The surface that this nanobody covers on its target, a nuclear transport factor 2 family protein from Paenibacillus, is built from a helix, several strands and nearby loops. It offers a patch of aromatic and other nonpolar side chains, along with charged and polar groups. All structures and binding effects described here are computed predictions, and none has been measured.

Target sequence: MVDVQLFLRRYNEVWNEPDAERRRRRIAELWTEEGAHYMETNAFVGHVAIEDRIRSTYERYVGTGEYIFEIDSSFNYHHDAVRLRWFMVPQSGGNVVAAGTVFILLDQYGRIQTDYQFSDAI

Starting nanobody: QVQLQESGGGLVMTGGSLRLSCAVSGRILSDSEMAWFRQAPGKEREFVSGMGVGGNSTYSADSVKDRFTISRDKTKNTVYLQMNSLKPEDTAVYYCAALDPDPGFRSRVPDLYDYWGQGTQVTVSS

In silico complex, binder last:
Amino acid sequence: MVDVQLFLRRYNEVWNEPDAERRRRRIAELWTEEGAHYMETNAFVGHVAIEDRIRSTYERYVGTGEYIFEIDSSFNYHHDAVRLRWFMVPQSGGNVVAAGTVFILLDQYGRIQTDYQFSDAI
Amino acid sequence: QVQLQESGGGLVMTGGSLRLSCAVSGRILSDSEMAWFRQAPGKEREFVSGMGVGGNSTYSADSVKDRFTISRDKTKNTVYLQMNSLKPEDTAVYYCAALDPDPGFRSRVPDLYDYWGQGTQVTVSS
């Protein structure tokens, strides 16, 4: 049985992970070897491409000390699919500055085969 | 280099209409997240209306959502803001902004946008 709450915590943590080696390990634990991370304009297939994507997002928004990523406590899970909401919030406090949805398809071992990231209007 | 150039501002009476244009160069419009912001004297820059990549989703601030419409012309690589039923409180400098979608996220916060035009003044008189 997939522990979905643990999965969501690990998924959220990887986007906020400052250490490059730990980030790479978390990505290898979270995504299958052929796993794909899809955005509206681009696709990142395999651990190297996904790490590059997560690293650049971290450096642009989190590593500056300005923002952090959080996920909604509510989520949907059935048939090995997860639907969750994410938020980008100032580390100093205040209102959400960006938000969206991720749709995730898991394999039988609870690893990501594909995830689709959407930006939503706030 | 991405460059944005606003035009179409001016003086208009309350209840009137204006259409602002934002010519985009150095990037194909369909690959960008686009937004309009405005800034009145002594106030912070505020979000007006935005359009997602591909142009299929739009969103606007509550204060303008029934009066202002963002749109695009892909052949002219231009984004528009149609402003109807203008009020004196709409008086501001209007800015076009663009966001690099990788890794950018659409937002109502000016600090998250990568590229800005010079602005065009809109003045709504009684």

Residues are numbered sequentially along each chain, not by an antibody scheme. At the start, the binder's CDR3 loop makes most of the contacts. Its Phe105 lies against target Thr57, Tyr61, Phe69, Trp86, Met88 and Ala98, and its Leu112 against target Tyr67, Met88 and Val97. Binder Arg106 forms a salt bridge with target Glu40. Each design below is made from, and compared with, the best design so far.

With F105K and R106Y, predicted affinity is far lower than that of the starting nanobody. No reliable pose emerges. Lysine puts a charge where Phe105 met nonpolar side chains, and tyrosine cannot reproduce the salt bridge to target Glu40, so either mutation could be responsible.

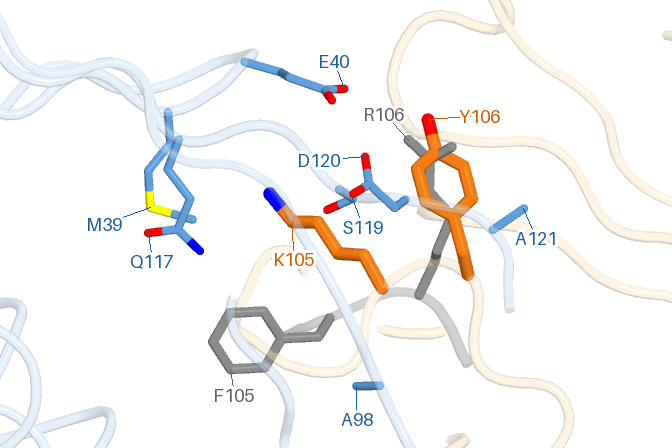
F105K and R106Y near target Met39, Glu40 and Ser119, with old side chains gray, new ones orange and target residues blue. In every panel, a dashed line is a polar contact in that particular model; the text follows the consensus of the predictions, so the two can differ.

The L99R and G104Y variant's predicted affinity falls sharply. Both original residues only graze the target, Leu99 at Arg60 and Gly104 at Arg60 and Tyr61. Charge repulsion or added bulk may interfere, but the complex is too uncertain to tell.

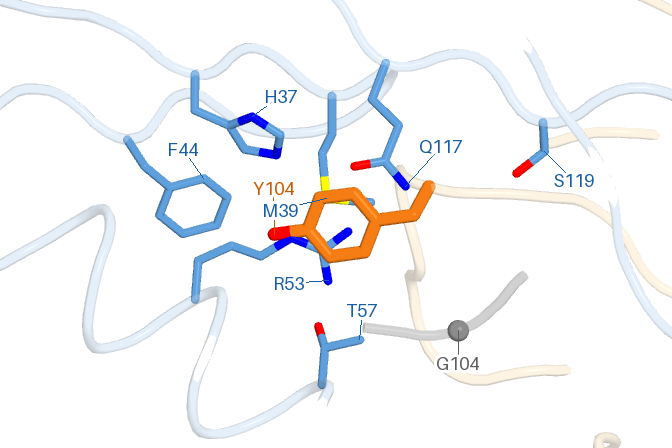
G104Y, laid onto the earlier design's pose, near target Met39, Phe44, Arg53 and Thr57.

P101S with S107K leaves the nanobody a much weaker predicted binder. Pro101 rested on target Thr41, and Ser107 hydrogen-bonded to the backbone of target Val97. The variant cannot be placed with confidence; losing proline's rigidity or crowding the serine's site are both possible causes.

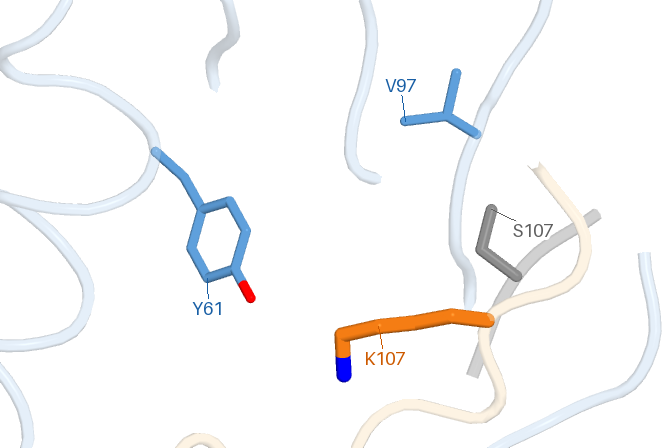
S107K with target Tyr61 and Val97.

For F105L with L112F, computed affinity is far lower. Both side chains remain hydrophobic, yet no dependable pose is found. This suggests that shape matters as well as greasiness around target Met88, which both original residues touch.

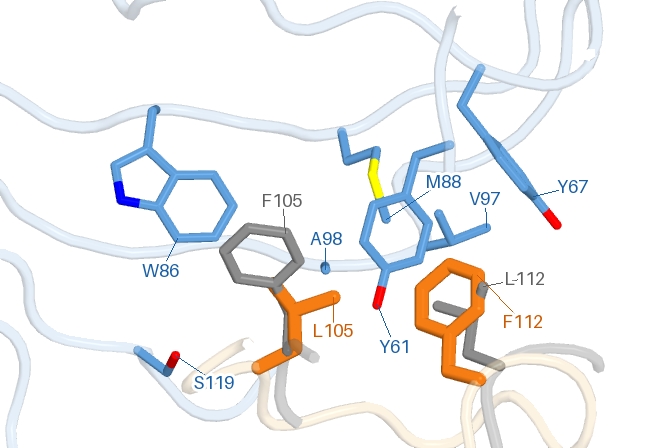
F105L and L112F among target Tyr61, Tyr67, Trp86, Met88 and Val97.

The P103G and F105K variant's predicted affinity decreases. Gly103 gives up proline's packing on target Thr57 and Arg60. Lys105 still lies along target Tyr61, Phe69, Trp86 and Met88, but brings its positive charge close to target Arg53, which is probably unfavorable.

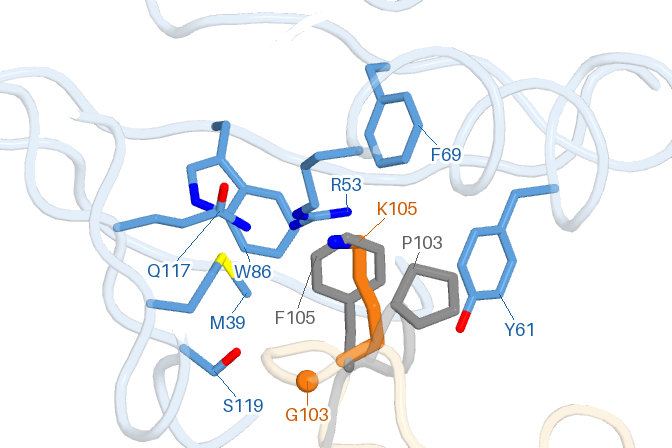
P103G and F105K near target Arg53, Tyr61, Phe69 and Trp86.

G52S with P103G makes the nanobody a stronger predicted binder. Position 52, in CDR2, has no lasting target contact before or after. Gly103 merely brushes target Met39, Arg53, Arg60 and Tyr61, while binder Pro101 gains a backbone hydrogen bond to target Thr41. A more flexible loop may settle better, though neither mutation is tested alone. Both are carried forward.

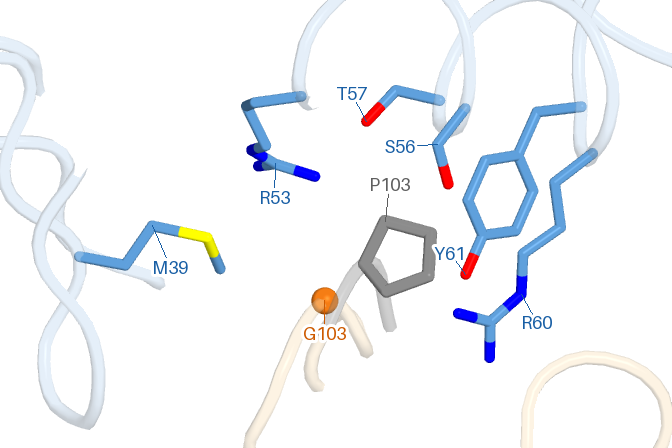
P103G near target Met39, Arg53, Arg60 and Tyr61.

With D31S, predicted affinity is lower than that of the best design so far. Asp31, in CDR1, just reached target Thr41, and serine makes no consistent contact. Binder Phe105 trades target Thr57 for Ala98, and Pro101 loses its hydrogen bond to target Thr41, so the aspartate may help indirectly by positioning CDR3.

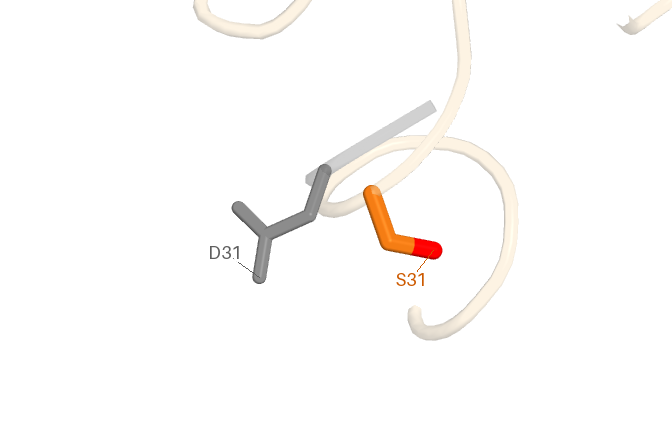
D31S, with the old binder laid onto the new pose and no target residue close enough to draw.

The S107G and D111N variant's computed affinity drops steeply. Asn111 gains hydrogen bonds to target Glu66 and Tyr67, where aspartate hardly touched Tyr67. However, Gly107 lacks serine's bond to the target Val97 backbone, and binder Arg108 loses its bond to the target Ile122 backbone. The new bonds apparently do not make up for the old.

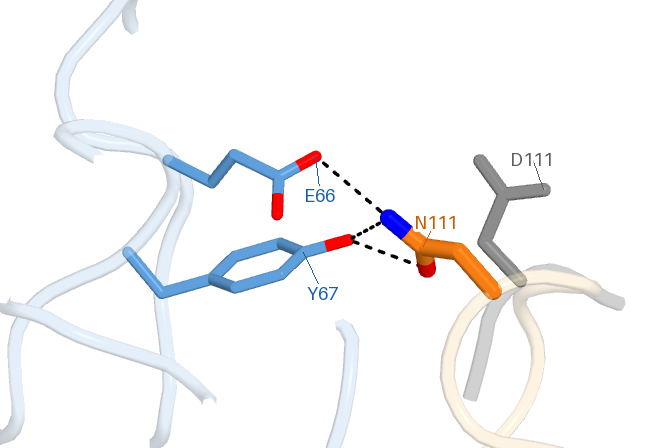
D111N with target Glu66 and Tyr67.

G104I leaves the nanobody a weaker predicted binder. Where glycine made only glancing contact, isoleucine packs against target Tyr61, Phe69, Trp86 and Met88 and forms a backbone hydrogen bond to Tyr61. Binder Phe105 moves off target Thr57 and Tyr61 toward Glu40 and Thr41, and binder Asp102 gains a backbone hydrogen bond to target Arg53. The rearrangement may carry a cost that these contacts do not reveal.

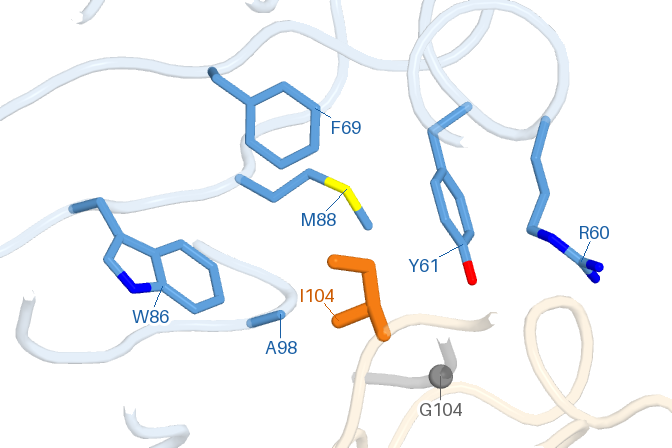
G104I among target Tyr61, Phe69, Trp86 and Met88.

For D102H with L112W, expected affinity is far lower. Asp102 hydrogen-bonded to target Asn42, and Leu112 fitted against target Tyr61, Tyr67, Met88 and Val97. Tryptophan may be too large for that site, but there is no trustworthy pose to check.

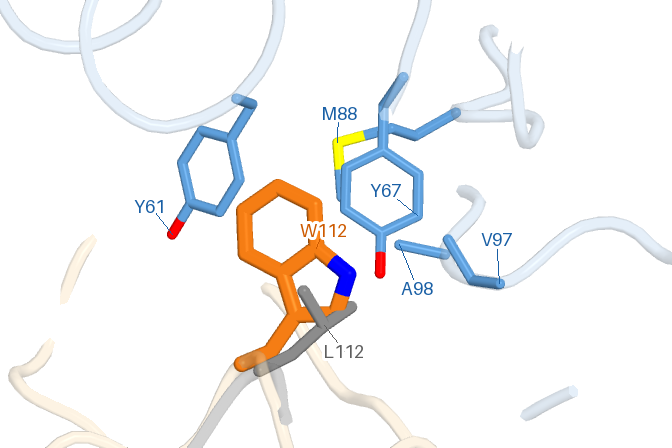
L112W, laid onto the earlier design's pose, near target Tyr61, Tyr67, Met88 and Val97.

The D102E and L112P variant's predicted affinity decreases greatly. Again the binder finds no convincing placement. Glutamate keeps the charge but lengthens the side chain that met target Asn42, while proline shortens leucine's reach and constrains the backbone.

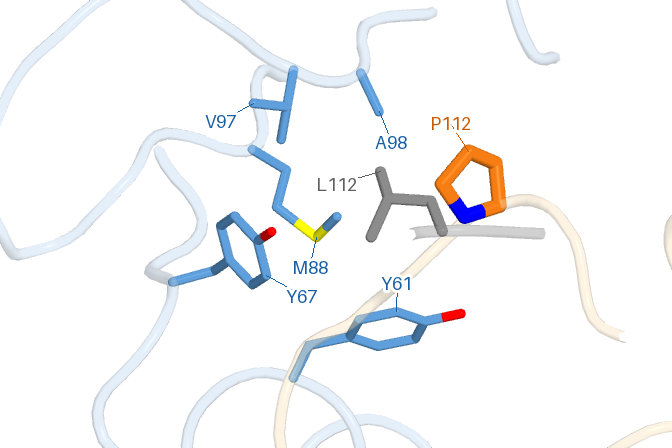
L112P, laid onto the earlier design's pose, near target Tyr61, Tyr67, Met88 and Val97.

V53K with R108M yields a much weaker predicted binder. Lys53, in CDR2, keeps valine's packing on target Thr41 and adds Glu40, without forming a salt bridge. Met108 loses arginine's packing and hydrogen bond at target Ile122, which may be the greater cost.

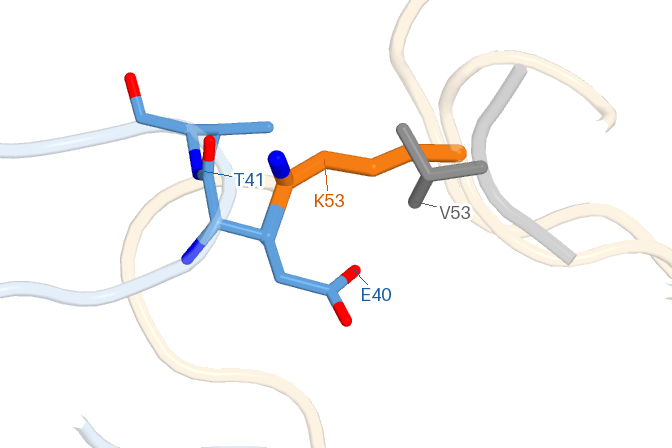
V53K with target Glu40 and Thr41.

With L29D and G104I, predicted affinity is higher than that of the best design so far. Ile104 again occupies the aromatic patch, and Phe105 again shifts toward target Glu40 and Thr41. This time binder Asp102 forms a salt bridge with target Arg60. Since G104I alone fared worse, L29D makes the difference in this pairing. Neither residue at position 29 holds a target contact, so the effect is presumably indirect. Both mutations are kept.

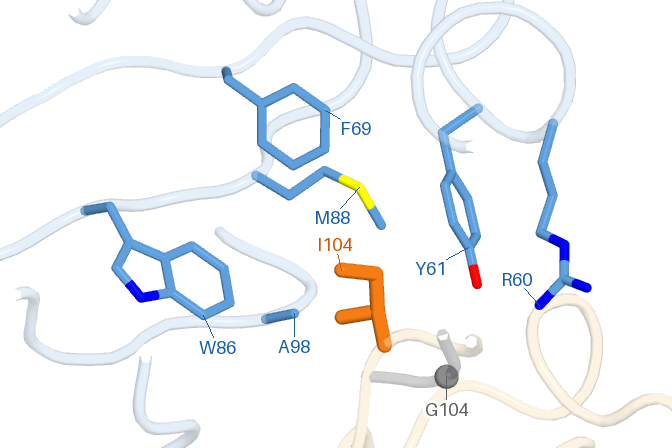
G104I with target Arg60, Tyr61, Phe69, Trp86 and Met88.

The S107T variant's predicted affinity increases. Threonine preserves the hydrogen bond to the target Val97 backbone, and its branched side chain may steady the loop. Binder Val53 gains packing on target Glu40, and Phe105 on target Met39. Meanwhile, binder Pro101 and Arg108 lose packing on target Thr41 and Ile122, and the salt bridge from Asp102 disappears, so contacts alone do not explain the gain. S107T is retained.

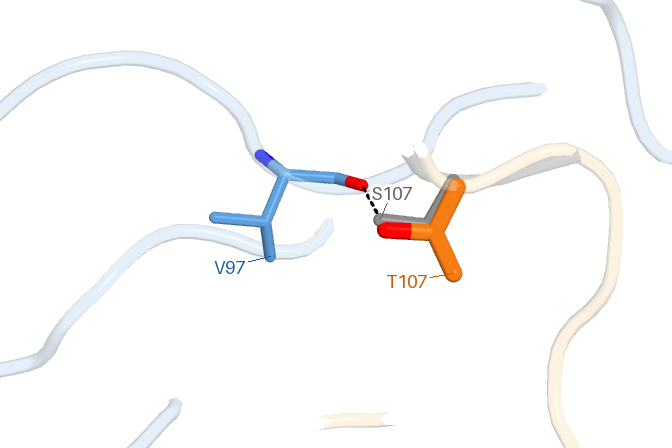
S107T beside target Val97.

D102E with T107F leaves a far weaker predicted binder. Glu102 keeps aspartate's backbone hydrogen bond to target Arg53. Phe107 exchanges the bond to target Val97 for packing on Tyr61, Met88 and Ala98, while binder Ile104 loses target Met88. The ring may be competing for space that is already well used.

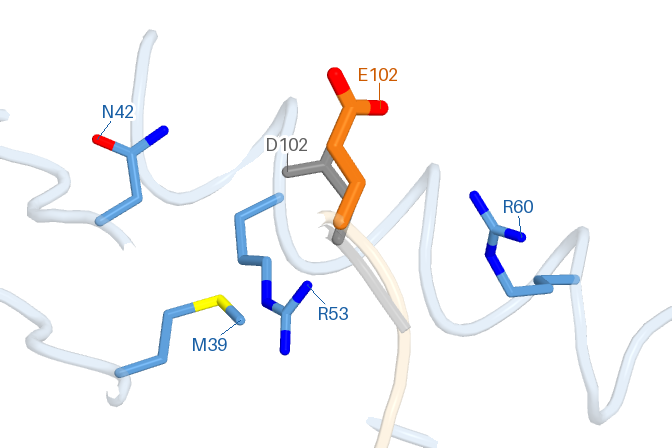
D102E near target Met39, Asn42, Arg53 and Arg60.

For I104S with F105M, computed affinity is much lower. Ser104 abandons the aromatic patch, and Met105 leaves target Met39, Glu40 and Thr41 for Tyr61, Met88 and Ala98. Neither packs on target Phe69 or Trp86, which likely hurts. Binder Arg106 also loses a hydrogen bond to the target Ser119 backbone.

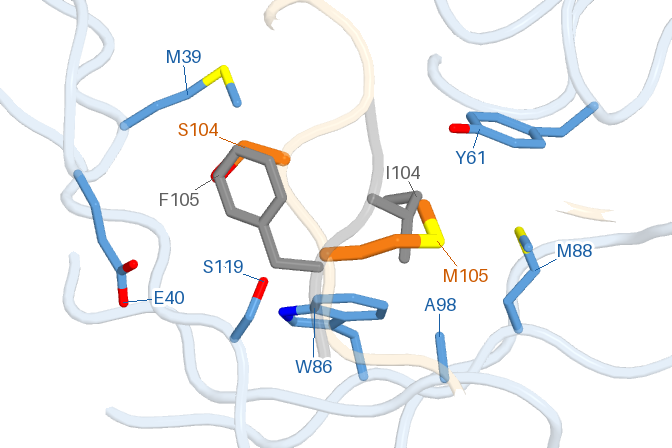
I104S and F105M near target Met39, Tyr61, Trp86 and Met88.

The R106V and L112R variant's predicted affinity falls a long way. Valine loses the salt bridge to target Glu40 and the hold on target Ser119, Asp120 and Ala121. Arg112 pairs with target Glu66 and hydrogen-bonds to Arg60, but leaves Tyr61, Met88 and Val97. The binder shifts, breaking backbone hydrogen bonds from its Pro101, Asp102 and Ile104, and the new contacts seem not to compensate.

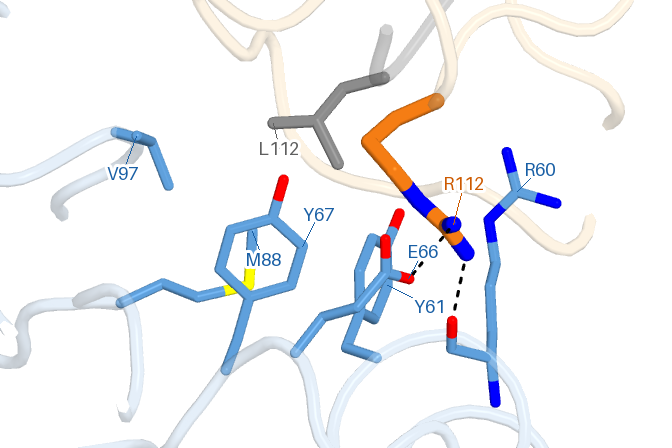
L112R near target Arg60, Glu66, Tyr67 and Val97.

L112N makes the nanobody a weaker predicted binder. Asparagine hydrogen-bonds to target Tyr67 but gives up leucine's packing on Tyr61, Tyr67, Met88 and Val97. Binder Pro101 and Asp102 regain their packing on target Thr41 and salt bridge to Arg60, yet the nonpolar fit appears to be worth more.

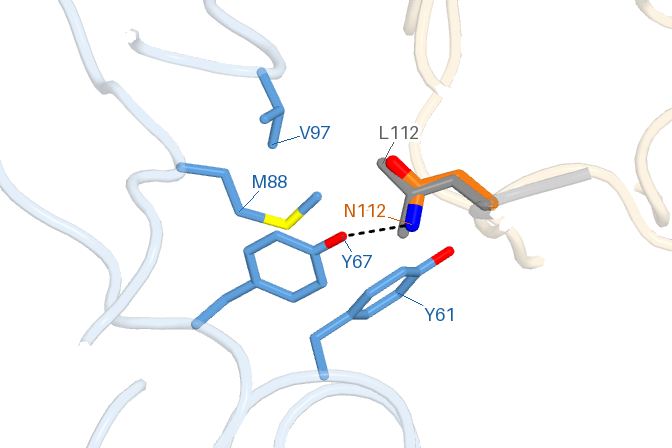
L112N among target Tyr61, Tyr67, Met88 and Val97.

The best design overall carries L29D, G52S, P103G, G104I and S107T. It is predicted to bind far better than the starting nanobody, with a confidently modelled interface.

Final nanobody: QVQLQESGGGLVMTGGSLRLSCAVSGRIDSDSEMAWFRQAPGKEREFVSGMSVGGNSTYSADSVKDRFTISRDKTKNTVYLQMNSLKPEDTAVYYCAALDPDGIFRTRVPDLYDYWGQGTQVTVSS

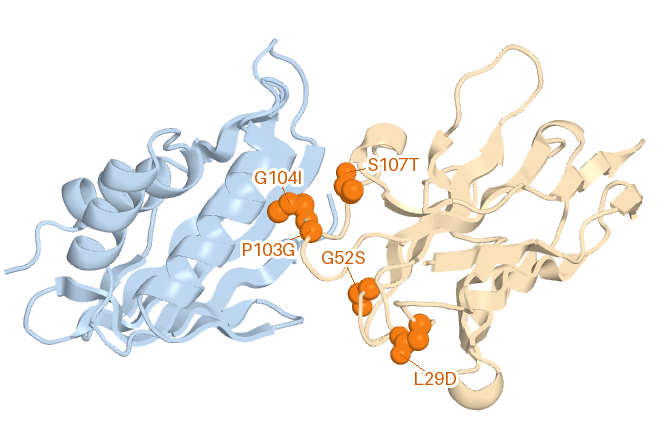
The final complex, with the target pale blue, the binder pale orange and side chains that differ from the start as orange spheres.

The predictions favor a CDR3 that covers target Tyr61, Phe69, Trp86 and Met88 with a hydrophobic side chain. Binder Phe105 does this at first, and Ile104 later, though isoleucine helps only in company with Asp29. Phe105 then covers target Met39, Glu40 and Thr41. Leucine suits binder position 112, joining Val109 against target Val97.

Around this core, the favored designs keep binder Arg106 paired with target Glu40, and a small hydroxyl side chain at 107, preferably threonine, bonded to the target Val97 backbone. Binder Pro101 and Asp102 add backbone hydrogen bonds to target Thr41 and Arg53, while Val53 and Tyr59 pack on target Thr41 and Ala121.

The predictions argue against asparagine at binder position 112 and serine at 31. Less certainly, because these mutations came in pairs, they also disfavor lysine at 105, bulky residues at 107 or 112, and loss of Arg106 or Arg108. New polar contacts at the edge of the site do not appear to repay the loss of packing at its center.